Scientist: The target is large ribosomal subunit protein uL14A: MSRGRGAASGTKYRMTLGLPVQAIMNCADNSGAKNLYIVSVFGTGARLNRLPAASCGDMVLATVKKGKPDLRKKIMPAIVVRQRKAWRRKDGVYLYFEDNAGVIVNPKGEMKGSAITGPVAKECADLWPRIASNAGTVV

The starting antibody Fv, numbered sequentially along each chain, is: VH: QVQLVQSGAEVKKPGASVKVSCKAFGYTFTDSFIHWVRQAPGQGLEWVGWISANIAYTNYAQKFQGRVTMTRDTSISTAYMELSRLRSDDTAVYYCARTLQMGQQLDIWGQGTMVTVSS VL: DIQMTQSPSSVSASVGDRVTIACRASESVGTRLNWYQQRPGKAPQLLIYAASSLYSGVPSRFSGSGSGTDFTLTINSLQPEDFATYYCQQPHTLVPTFGGGTKLEIK

Modelled complex:
Amino acid sequence: MSRGRGAASGTKYRMTLGLPVQAIMNCADNSGAKNLYIVSVFGTGARLNRLPAASCGDMVLATVKKGKPDLRKKIMPAIVVRQRKAWRRKDGVYLYFEDNAGVIVNPKGEMKGSAITGPVAKECADLWPRIASNAGTVV
Amino acid sequence: QVQLVQSGAEVKKPGASVKVSCKAFGYTFTDSFIHWVRQAPGQGLEWVGWISANIAYTNYAQKFQGRVTMTRDTSISTAYMELSRLRSDDTAVYYCARTLQMGQQLDIWGQGTMVTVSS
Amino acid sequence: DIQMTQSPSSVSASVGDRVTIACRASESVGTRLNWYQQRPGKAPQLLIYAASSLYSGVPSRFSGSGSGTDFTLTINSLQPEDFATYYCQQPHTLVPTFGGGTKLEIK
């Protein structure tokens, strides 16, 4: 597994935004949620007049539309781990996933679940160590 | 003109509660998060919490959990912070400040509200 | 919570000097680091966001740099109006935290 990512966890390369507000993504953790509806997106820059949208590694506020009853009706933070919209990496390779997926976290970025189903984008794992530690595969 | 205007200074006794208001002008209030940040005399800035103006989702600093309640009224573009069971060490200037949904910098600050807690 | 440590806590300098203020995060925050200026008796004002981006209306003598855990704010030609306290702040998590501040005094 790759190591030596000094400042990588704190730096996200610009990505094509694949998940606008109101999008539904799969829940990739084992919390009991099956999907996540994006209500709000958080970002780091002050780019005005842009539609609110997320990419891998972004934190969002989401609700559970399908899943355990005690998880529904709650707004929870989540982090996007996969996106269908292709993006370009610095080496010129385009990457995309078969689905859009996120994992439920608390405000500190700690996962509610203990495991992640399927791969996690490297851009997400580099930013969120607690997600990286629960990921089986990072691509 | 984008601005946040806060309610006036308050003097309270220990054990009481205070509710400070923060009214937004010149922008769409529901696009923002309203943060509350306090500053005791001669001290640094301390984050208290934030509320999403759109959906009223709140997040509080652990130190204030159980004593602070943040609310908002979208019909008058106003956010509120209520702090209960006041102690003398709650004496501070309380600021509101905003972030937009796409950014997380506090680009606009209210003028501050002095809350004095004394016997 | 991510602890933010500023140094020095105060600095005294003359007009025209170059001043550098450091900020360290207890864990990586990427470039998600803001700087605020607070003049005595006033609310803080945004100076720099995203580690190095100048906010609208901020003079070019201010600059920010760094990523990960170590950040600096530099004032390249100190002016009398720069007498203030400077705070760094991380917005990386939903629990944003401030540094302890650096008071800049003009000799």
């Amino acid at each position: 597994m790759s190591r030596g990512r000094g400042a990588a966890s704190g730096t996200k390369y610009r990505m094509t935004l694949g998940l606008p507000v109101q999008a539904i993504m799969n829940c990739a953790d084992n919390s009991g949620a099956k999907n996540l509806y994006i209500v709000s997106v958080f970002g780091t820059g002050a780019r005005l007049n842009r539609l609110p949208a997320a990419s891998c590694g972004d934190m969002v506020l989401a609700t559970v539309k399908k899943g355990k009853p005690d998880l529904r009706k709650k707004i929870m933070p989540a982090i996007v781990v996969r996106q269908r919209k292709a993006w370009r990496r610095k080496d010129g390779v385009y990457l995309y996933f078969e689905d859009n997926a996120g994992v439920i976290v608390n405000p500190k970025g700690e996962m509610k679940g203990s495991a992640i189903t399927g791969p996690v984008a490297k851009e997400c794992a580099d930013l969120w160590p607690r997600i990286a530690s629960n990921a089986g595969t990072v691509v | 003109q984008v601005q946040l205007v806060q309610s006036g200074a308050e003097v309270k006794k220990p054990g009481a509660s205070v509710k400070v208001s923060c009214k937004a002008f010149g922008y769409t209030f529901t696009d923002s998060f309203i943060h509350w940040v306090r500053q005791a005399p001669g001290q640094g800035l301390e984050w208290v919490g934030w509320i999403s103006a759109n959906i009223a989702y709140t997040n509080y600093a652990q130190k204030f959990q159980g004593r602070v309640t943040m609310t908002r009224d979208t019909s008058i573009s106003t956010a509120y912070m209520e702090l209960s069971r006041l102690r003398s060490d709650d004496t501070a200037v309380y600021y509101c400040a905003r972030t937009l949904q796409m950014g997380q910098q506090l680009d606009i600050w209210g003028q501050g509200t002095m809350v004095t807690v004394s016997s | 919570d991510i602890q933010m440590t500023q140094s020095p806590s105060s600095v005294s300098a003359s007009v025209g000097d170059r001043v550098t203020i450091a900020c360290r995060a207890s864990e990586s925050v990427g470039t998600r680091l803001n700087w605020y200026q607070q003049r005595p008796g006033k609310a803080p004002q945004l100076l720099i966001y995203a580690a190095s981006s100048l906010y609208s209306g901020v003079p070019s003598r201010f600059s920010g740099s760094g990523s990960g855990t170590d950040f600096t704010l530099t004032i390249n030609s100190l002016q009398p109006e720069d007498f203030a306290t400077y705070y760094c702040q991380q917005p990386h998590t939903l629990v944003p935290t401030f540094g302890g501040g650096t008071k800049l005094e003009i000799k």

Colleague: All structures and binding outcomes here are computed predictions, not measurements.

Scientist: With H: and L: marking the antibody's heavy and light chains, and target residues unprefixed, could H:tyrosine 57 to histidine weaken the interaction?

Colleague: Yes, it is predicted to weaken it greatly. H:Tyr57 in CDR-H2 rests against Leu61 and Ile75, whereas the variant has no reliable placement. Histidine's smaller, more polar ring may cover that hydrophobic patch poorly.

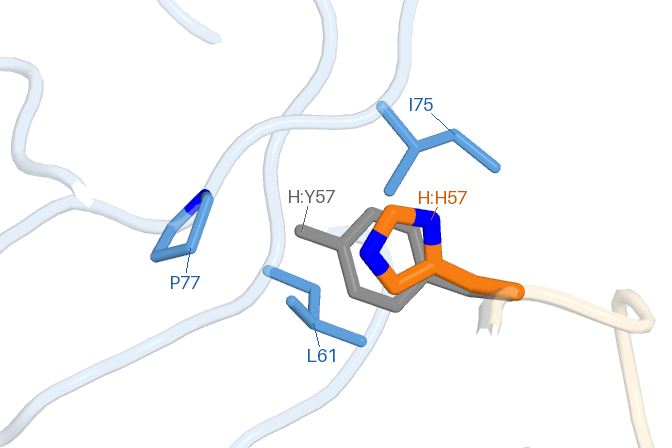
H:tyrosine 57 to histidine, overlaid on the earlier pose near Leu61, Ile75 and Pro77, with the old side chain gray, the new orange and target residues blue. Only one of the repeated predictions is pictured each time, with dashes for its possible hydrogen bonds; the description keeps to bonds found in a majority of the models.

Scientist: Is L:histidine 92 to leucine favourable or unfavourable for binding?

Colleague: Strongly unfavourable, as modelled. L:His92 in CDR-L3 lies against Trp128, and with leucine the binding position becomes uncertain. A flat, polar ring may suit this spot better than a branched hydrocarbon.

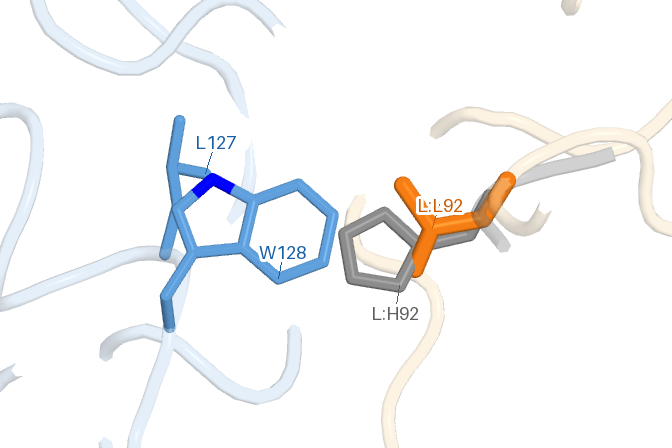
L:histidine 92 to leucine, beside Leu127 and Trp128.

Scientist: Rate H:tyrosine 57 to arginine as positive, negative or null for affinity.

Colleague: Negative, by a large predicted margin. No convincing complex emerges. Leu61 and Ile75, which meet the tyrosine ring, probably offer nothing to compensate for burying a charge.

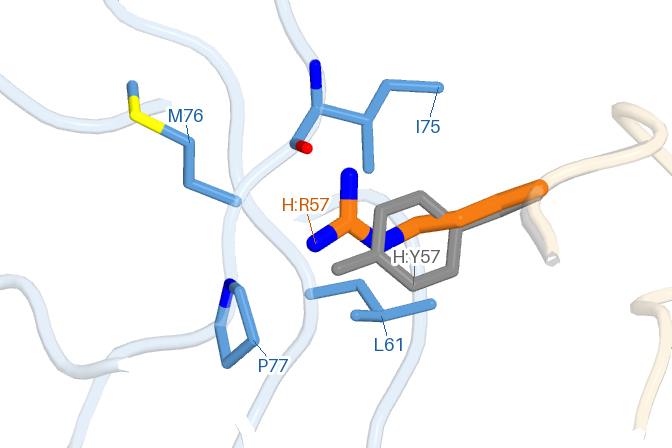
H:tyrosine 57 to arginine, overlaid near Leu61, Ile75 and Pro77.

Scientist: Does L:threonine 93 to leucine do anything to binding at all?

Colleague: Yes, it is expected to weaken it sharply. L:Thr93 in CDR-L3 touches Lys108, while leucine's contacts cannot be assigned with confidence. The loop may depend on threonine's compact shape or its hydroxyl.

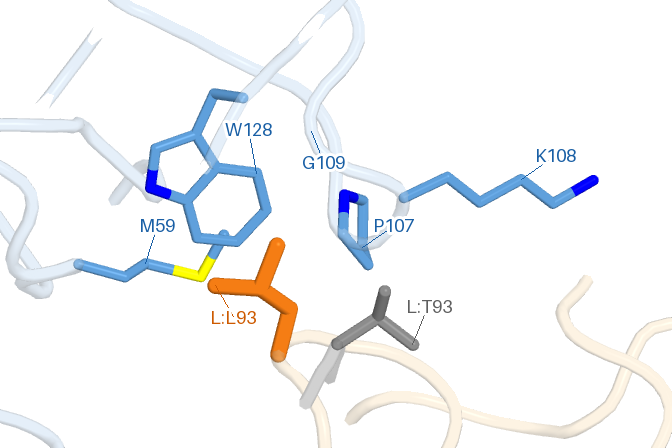
L:threonine 93 to leucine, overlaid near Pro107, Lys108 and Trp128.

Scientist: Can H:tyrosine 57 to glutamine, L:serine 28 to histidine and L:glycine 30 to alanine together be regarded as beneficial?

Colleague: No, they are predicted to be detrimental. Neither original CDR-L1 residue, L:Ser28 or L:Gly30, contacts the target steadily, and the variant's placement is uncertain. Losing the ring over Leu61 and Ile75 is a plausible cause, but this step cannot separate the substitutions.

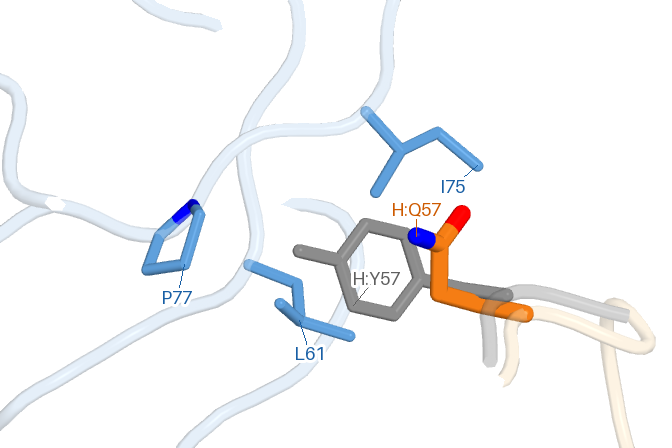
H:tyrosine 57 to glutamine, beside Leu61, Ile75 and Pro77.

Scientist: Would H:asparagine 59 to tyrosine help or hurt the interaction?

Colleague: Hurt, according to the prediction. H:Asn59 in CDR-H2 sits against Pro107. Tyrosine gives no dependable pose, perhaps because its ring needs more room. The start remains the best design so far.

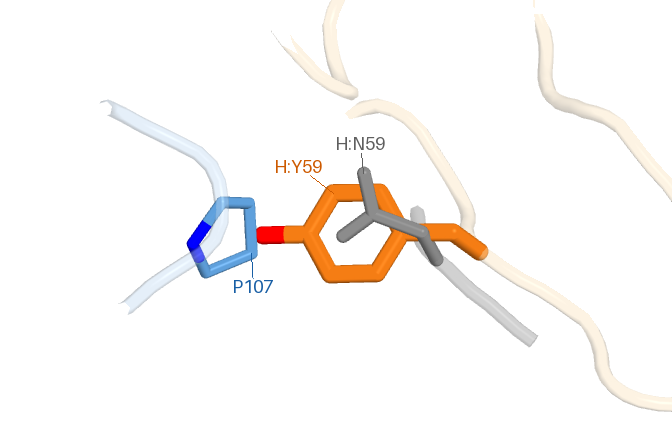
H:asparagine 59 to tyrosine, beside Pro107.

Scientist: Could H:glutamine 105 to arginine weaken the interaction?

Colleague: Unlikely; it is predicted to strengthen it. H:Gln105 in CDR-H3 touches Ala46, yet arginine has no persistent target contact at this step, so the contacts don't explain the gain. The substitution is carried forward.

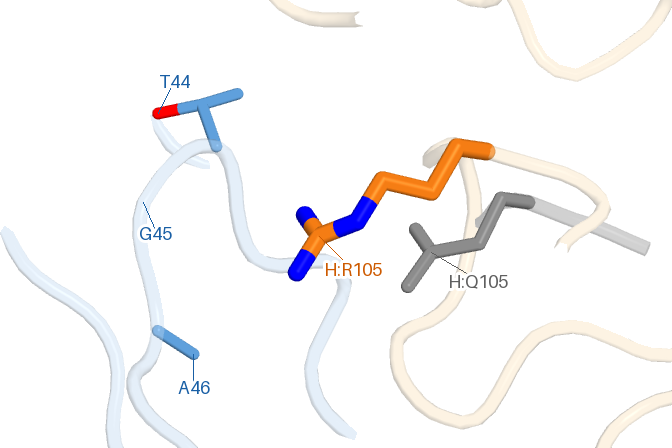
H:glutamine 105 to arginine, beside Thr44, Gly45 and Ala46.

Scientist: State whether H:phenylalanine 33 to asparagine is favourable or unfavourable.

Colleague: Favourable, as computed. H:Phe33 in CDR-H1 only grazes Ser40, and asparagine makes no lasting contact, which leaves the reason unclear. H:Asn33 joins H:Arg105 in the best design so far.

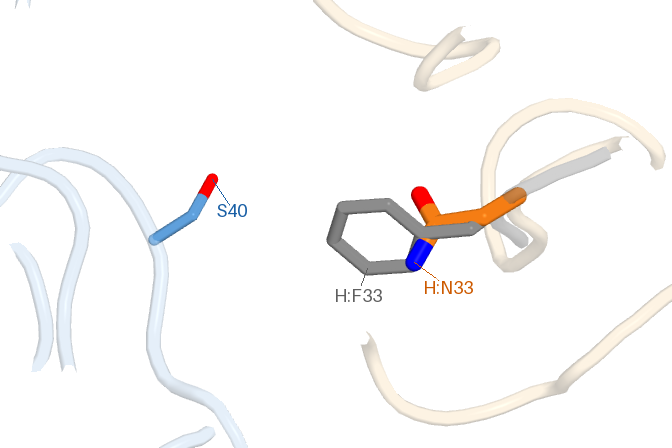
H:phenylalanine 33 to asparagine, beside Ser40.

Scientist: How do you rate H:tryptophan 50 to isoleucine, H:glutamine 101 to threonine and H:methionine 102 to phenylalanine together?

Colleague: Strongly negative for predicted affinity. Beforehand, H:Trp50 in CDR-H2 meets Phe42. In CDR-H3, H:Gln101 brushes Gly45 and Arg47, while H:Met102 lies against Ser40, Phe42 and Leu61. The variant cannot be placed reliably. Disturbed hydrophobic packing around Phe42 may be responsible, though no single substitution can be blamed.

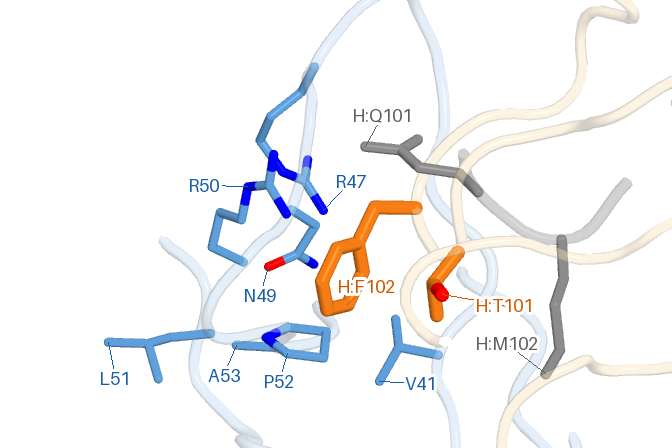
H:methionine 102 to phenylalanine and H:glutamine 101 to threonine, overlaid near Val41, Arg47 and Pro52.

Scientist: Does L:threonine 93 to alanine affect binding at all?

Colleague: Yes, modelled binding becomes much weaker. Threonine's contact with Lys108 gives way to an uncertain pose. Since both alanine and leucine fare badly, simply being small or hydrophobic seems insufficient here.

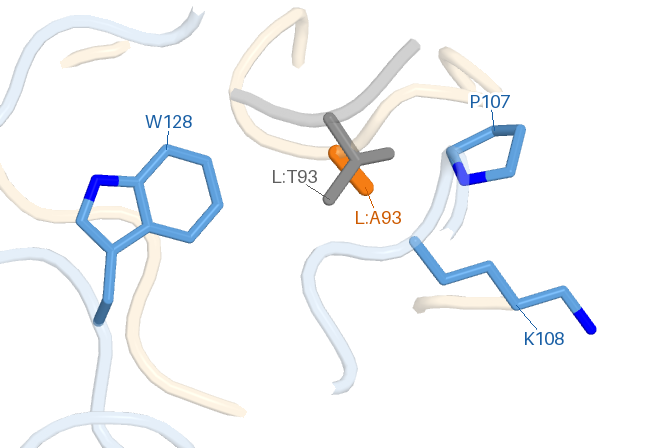
L:threonine 93 to alanine, overlaid near Pro107, Lys108 and Trp128.

Scientist: Can H:glycine 103 to phenylalanine be considered beneficial for engaging the target?

Colleague: No, it is predicted to be highly detrimental. H:Gly103 in CDR-H3 just skims Phe42, and the variant has no well-defined binding position. The loop may need glycine's backbone freedom, or lack space for a ring.

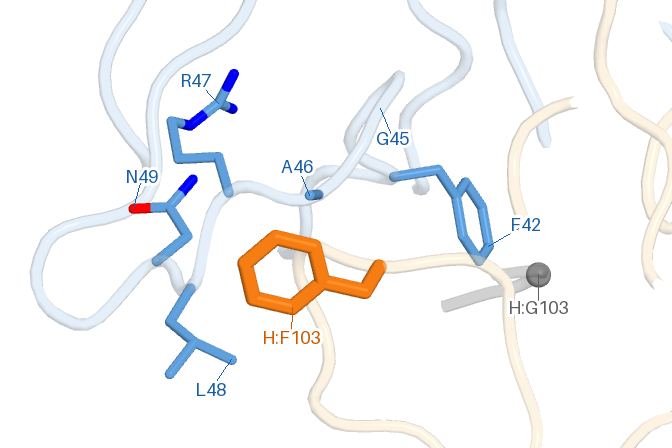
H:glycine 103 to phenylalanine, overlaid near Phe42, Gly45 and Leu48.

Scientist: Would combining H:asparagine 33 to phenylalanine, L:glycine 30 to asparagine and L:leucine 94 to methionine help or hurt?

Colleague: Help, and greatly, in the prediction. The restored H:Phe33 meets Phe42 and L:Asn30 reaches Leu127, where their predecessors have no steady contacts. In CDR-L3, L:Met94 keeps leucine's contacts with Phe42, Met59, Pro77 and Pro107, including the backbone hydrogen bond to Pro107, and adds Leu61. Its longer, flexible side chain may fill that hydrophobic site better.

Elsewhere, H:Gln101 gains contact with Ser40 and hydrogen bonds to the backbones of Val41 and Gly43, while H:Gln104 loses its packing against Gly43. No substitution can take the credit alone, and all three enter the best design so far.

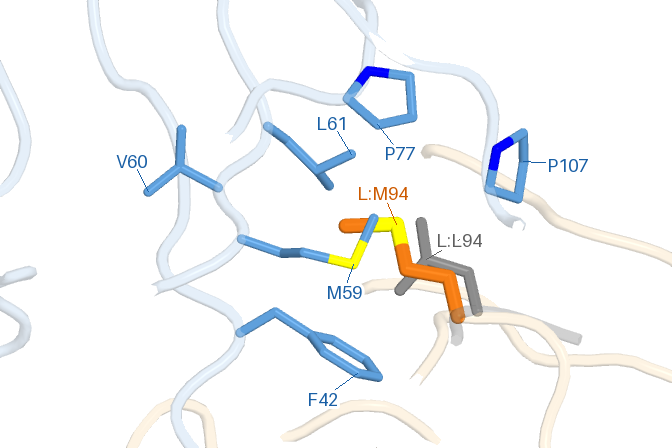
L:leucine 94 to methionine, among Phe42, Met59, Leu61, Pro77 and Pro107.

Scientist: Could L:threonine 93 to tryptophan weaken the interaction?

Colleague: Yes, a large loss is expected. Threonine still rests against Lys108, whereas the bulky indole yields no trustworthy arrangement. Alongside leucine and alanine, this suggests a specific need for threonine's shape or hydroxyl.

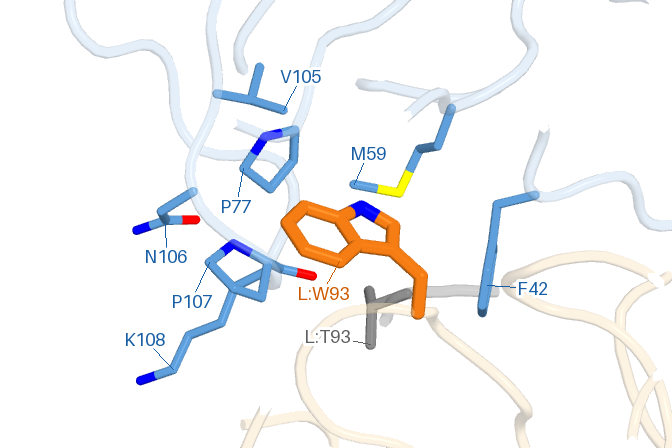
L:threonine 93 to tryptophan, overlaid near Met59, Pro107 and Lys108.

Scientist: Is H:phenylalanine 33 to tyrosine favourable or unfavourable?

Colleague: Very unfavourable, as modelled. Contact with Phe42 becomes a glancing touch on Ser40, and the antibody shifts. H:Trp50 loses Phe42, H:Ile55 loses Ile75 and H:Gln101 loses Ser40, although H:Met102 gains Val41, Phe42 and a backbone hydrogen bond with Gly43. Asparagine is tolerated here in an earlier design, so the problem may be room for the hydroxyl rather than polarity alone.

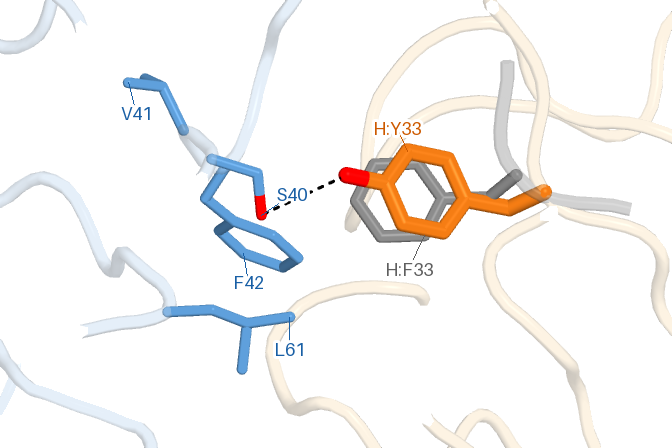
H:phenylalanine 33 to tyrosine, beside Ser40, Val41, Phe42 and Leu61.

Scientist: Rate L:methionine 94 to histidine for affinity.

Colleague: Negative, with a steep predicted drop. Methionine nestles among Phe42, Met59, Leu61, Pro77 and Pro107, while histidine leaves the complex unresolved. A site accepting leucine and methionine probably disfavours a rigid, polar ring.

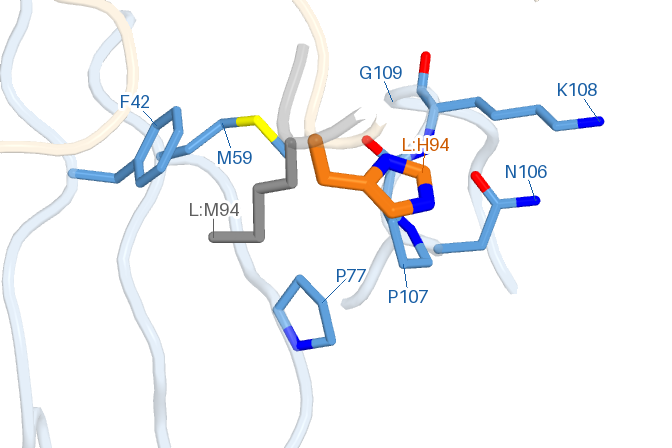
L:methionine 94 to histidine, overlaid near Phe42, Met59, Pro77 and Pro107.

Scientist: Does H:glutamine 101 to leucine do anything to binding?

Colleague: Yes, it greatly weakens predicted binding. Glutamine touches Ser40 and Pro52, hydrogen-bonds to Val41's backbone, and pairs its own backbone with Gly43's. Leucine keeps only Pro52. H:Met102 also loses Leu48, H:Gly103 its backbone bond with Gly43, and H:Gln104 its contact with Phe42. The glutamine amide therefore seems to help position the whole loop.

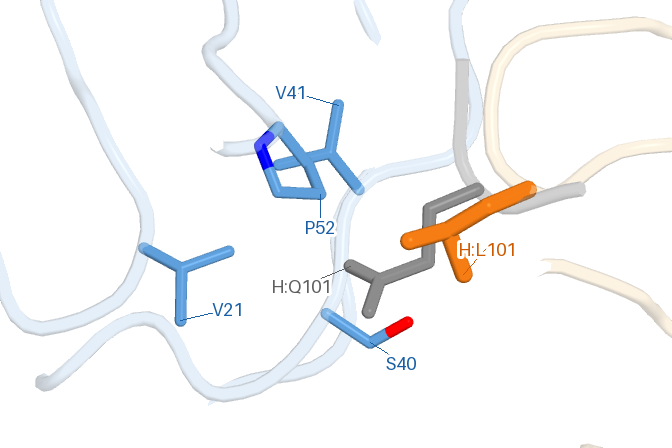
H:glutamine 101 to leucine, beside Ser40, Val41 and Pro52.

Scientist: Which design is best overall?

Colleague: The one carrying H:glutamine 105 to arginine, L:glycine 30 to asparagine and L:leucine 94 to methionine, with H:Phe33 as at the start. It has a confidently modelled interface and is predicted to bind far better than the starting design: VH: QVQLVQSGAEVKKPGASVKVSCKAFGYTFTDSFIHWVRQAPGQGLEWVGWISANIAYTNYAQKFQGRVTMTRDTSISTAYMELSRLRSDDTAVYYCARTLQMGQRLDIWGQGTMVTVSS VL: DIQMTQSPSSVSASVGDRVTIACRASESVNTRLNWYQQRPGKAPQLLIYAASSLYSGVPSRFSGSGSGTDFTLTINSLQPEDFATYYCQQPHTMVPTFGGGTKLEIK

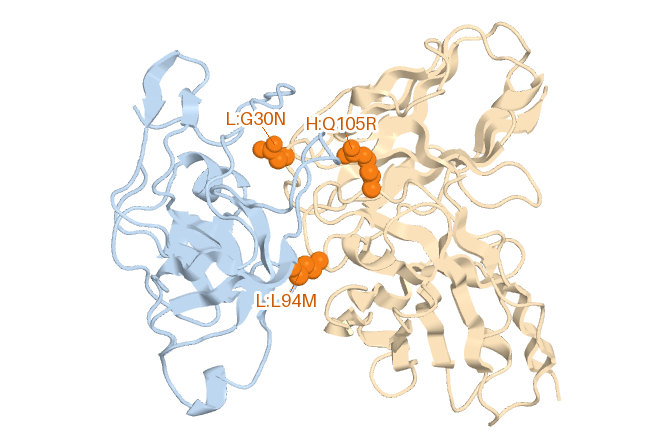
The final complex, with the target pale blue, the binder pale orange and side chains differing from the start as orange spheres.

Scientist: What does this target want from a binder?

Colleague: The predictions favour hydrophobic cover, with H:Phe33 and H:Trp50 on Phe42, H:Ile55 on Val39 and Ile75, H:Tyr57 on Leu61 and Ile75, and flexible L:Met94 between Phe42 and Pro107.

They also favour hydrogen bonds from CDR-H3 to the target backbone between Val41 and Ala46. That loop does best with H:Gln101's amide, the minimal H:Gly103, and H:Arg105, which in the final complex bonds to Gly45 and Ala46. On the light chain, L:Asn30 meets Leu127, the L:His92 ring meets Leu127 and Trp128, and compact L:Thr93 touches Lys108, which forms a salt bridge with L:Asp1.

The predictions argue against more polar or charged replacements for H:Tyr57 or L:Met94, extra bulk at H:Phe33, H:Asn59 or H:Gly103, and nonpolar replacements for H:Gln101, L:His92 or L:Thr93.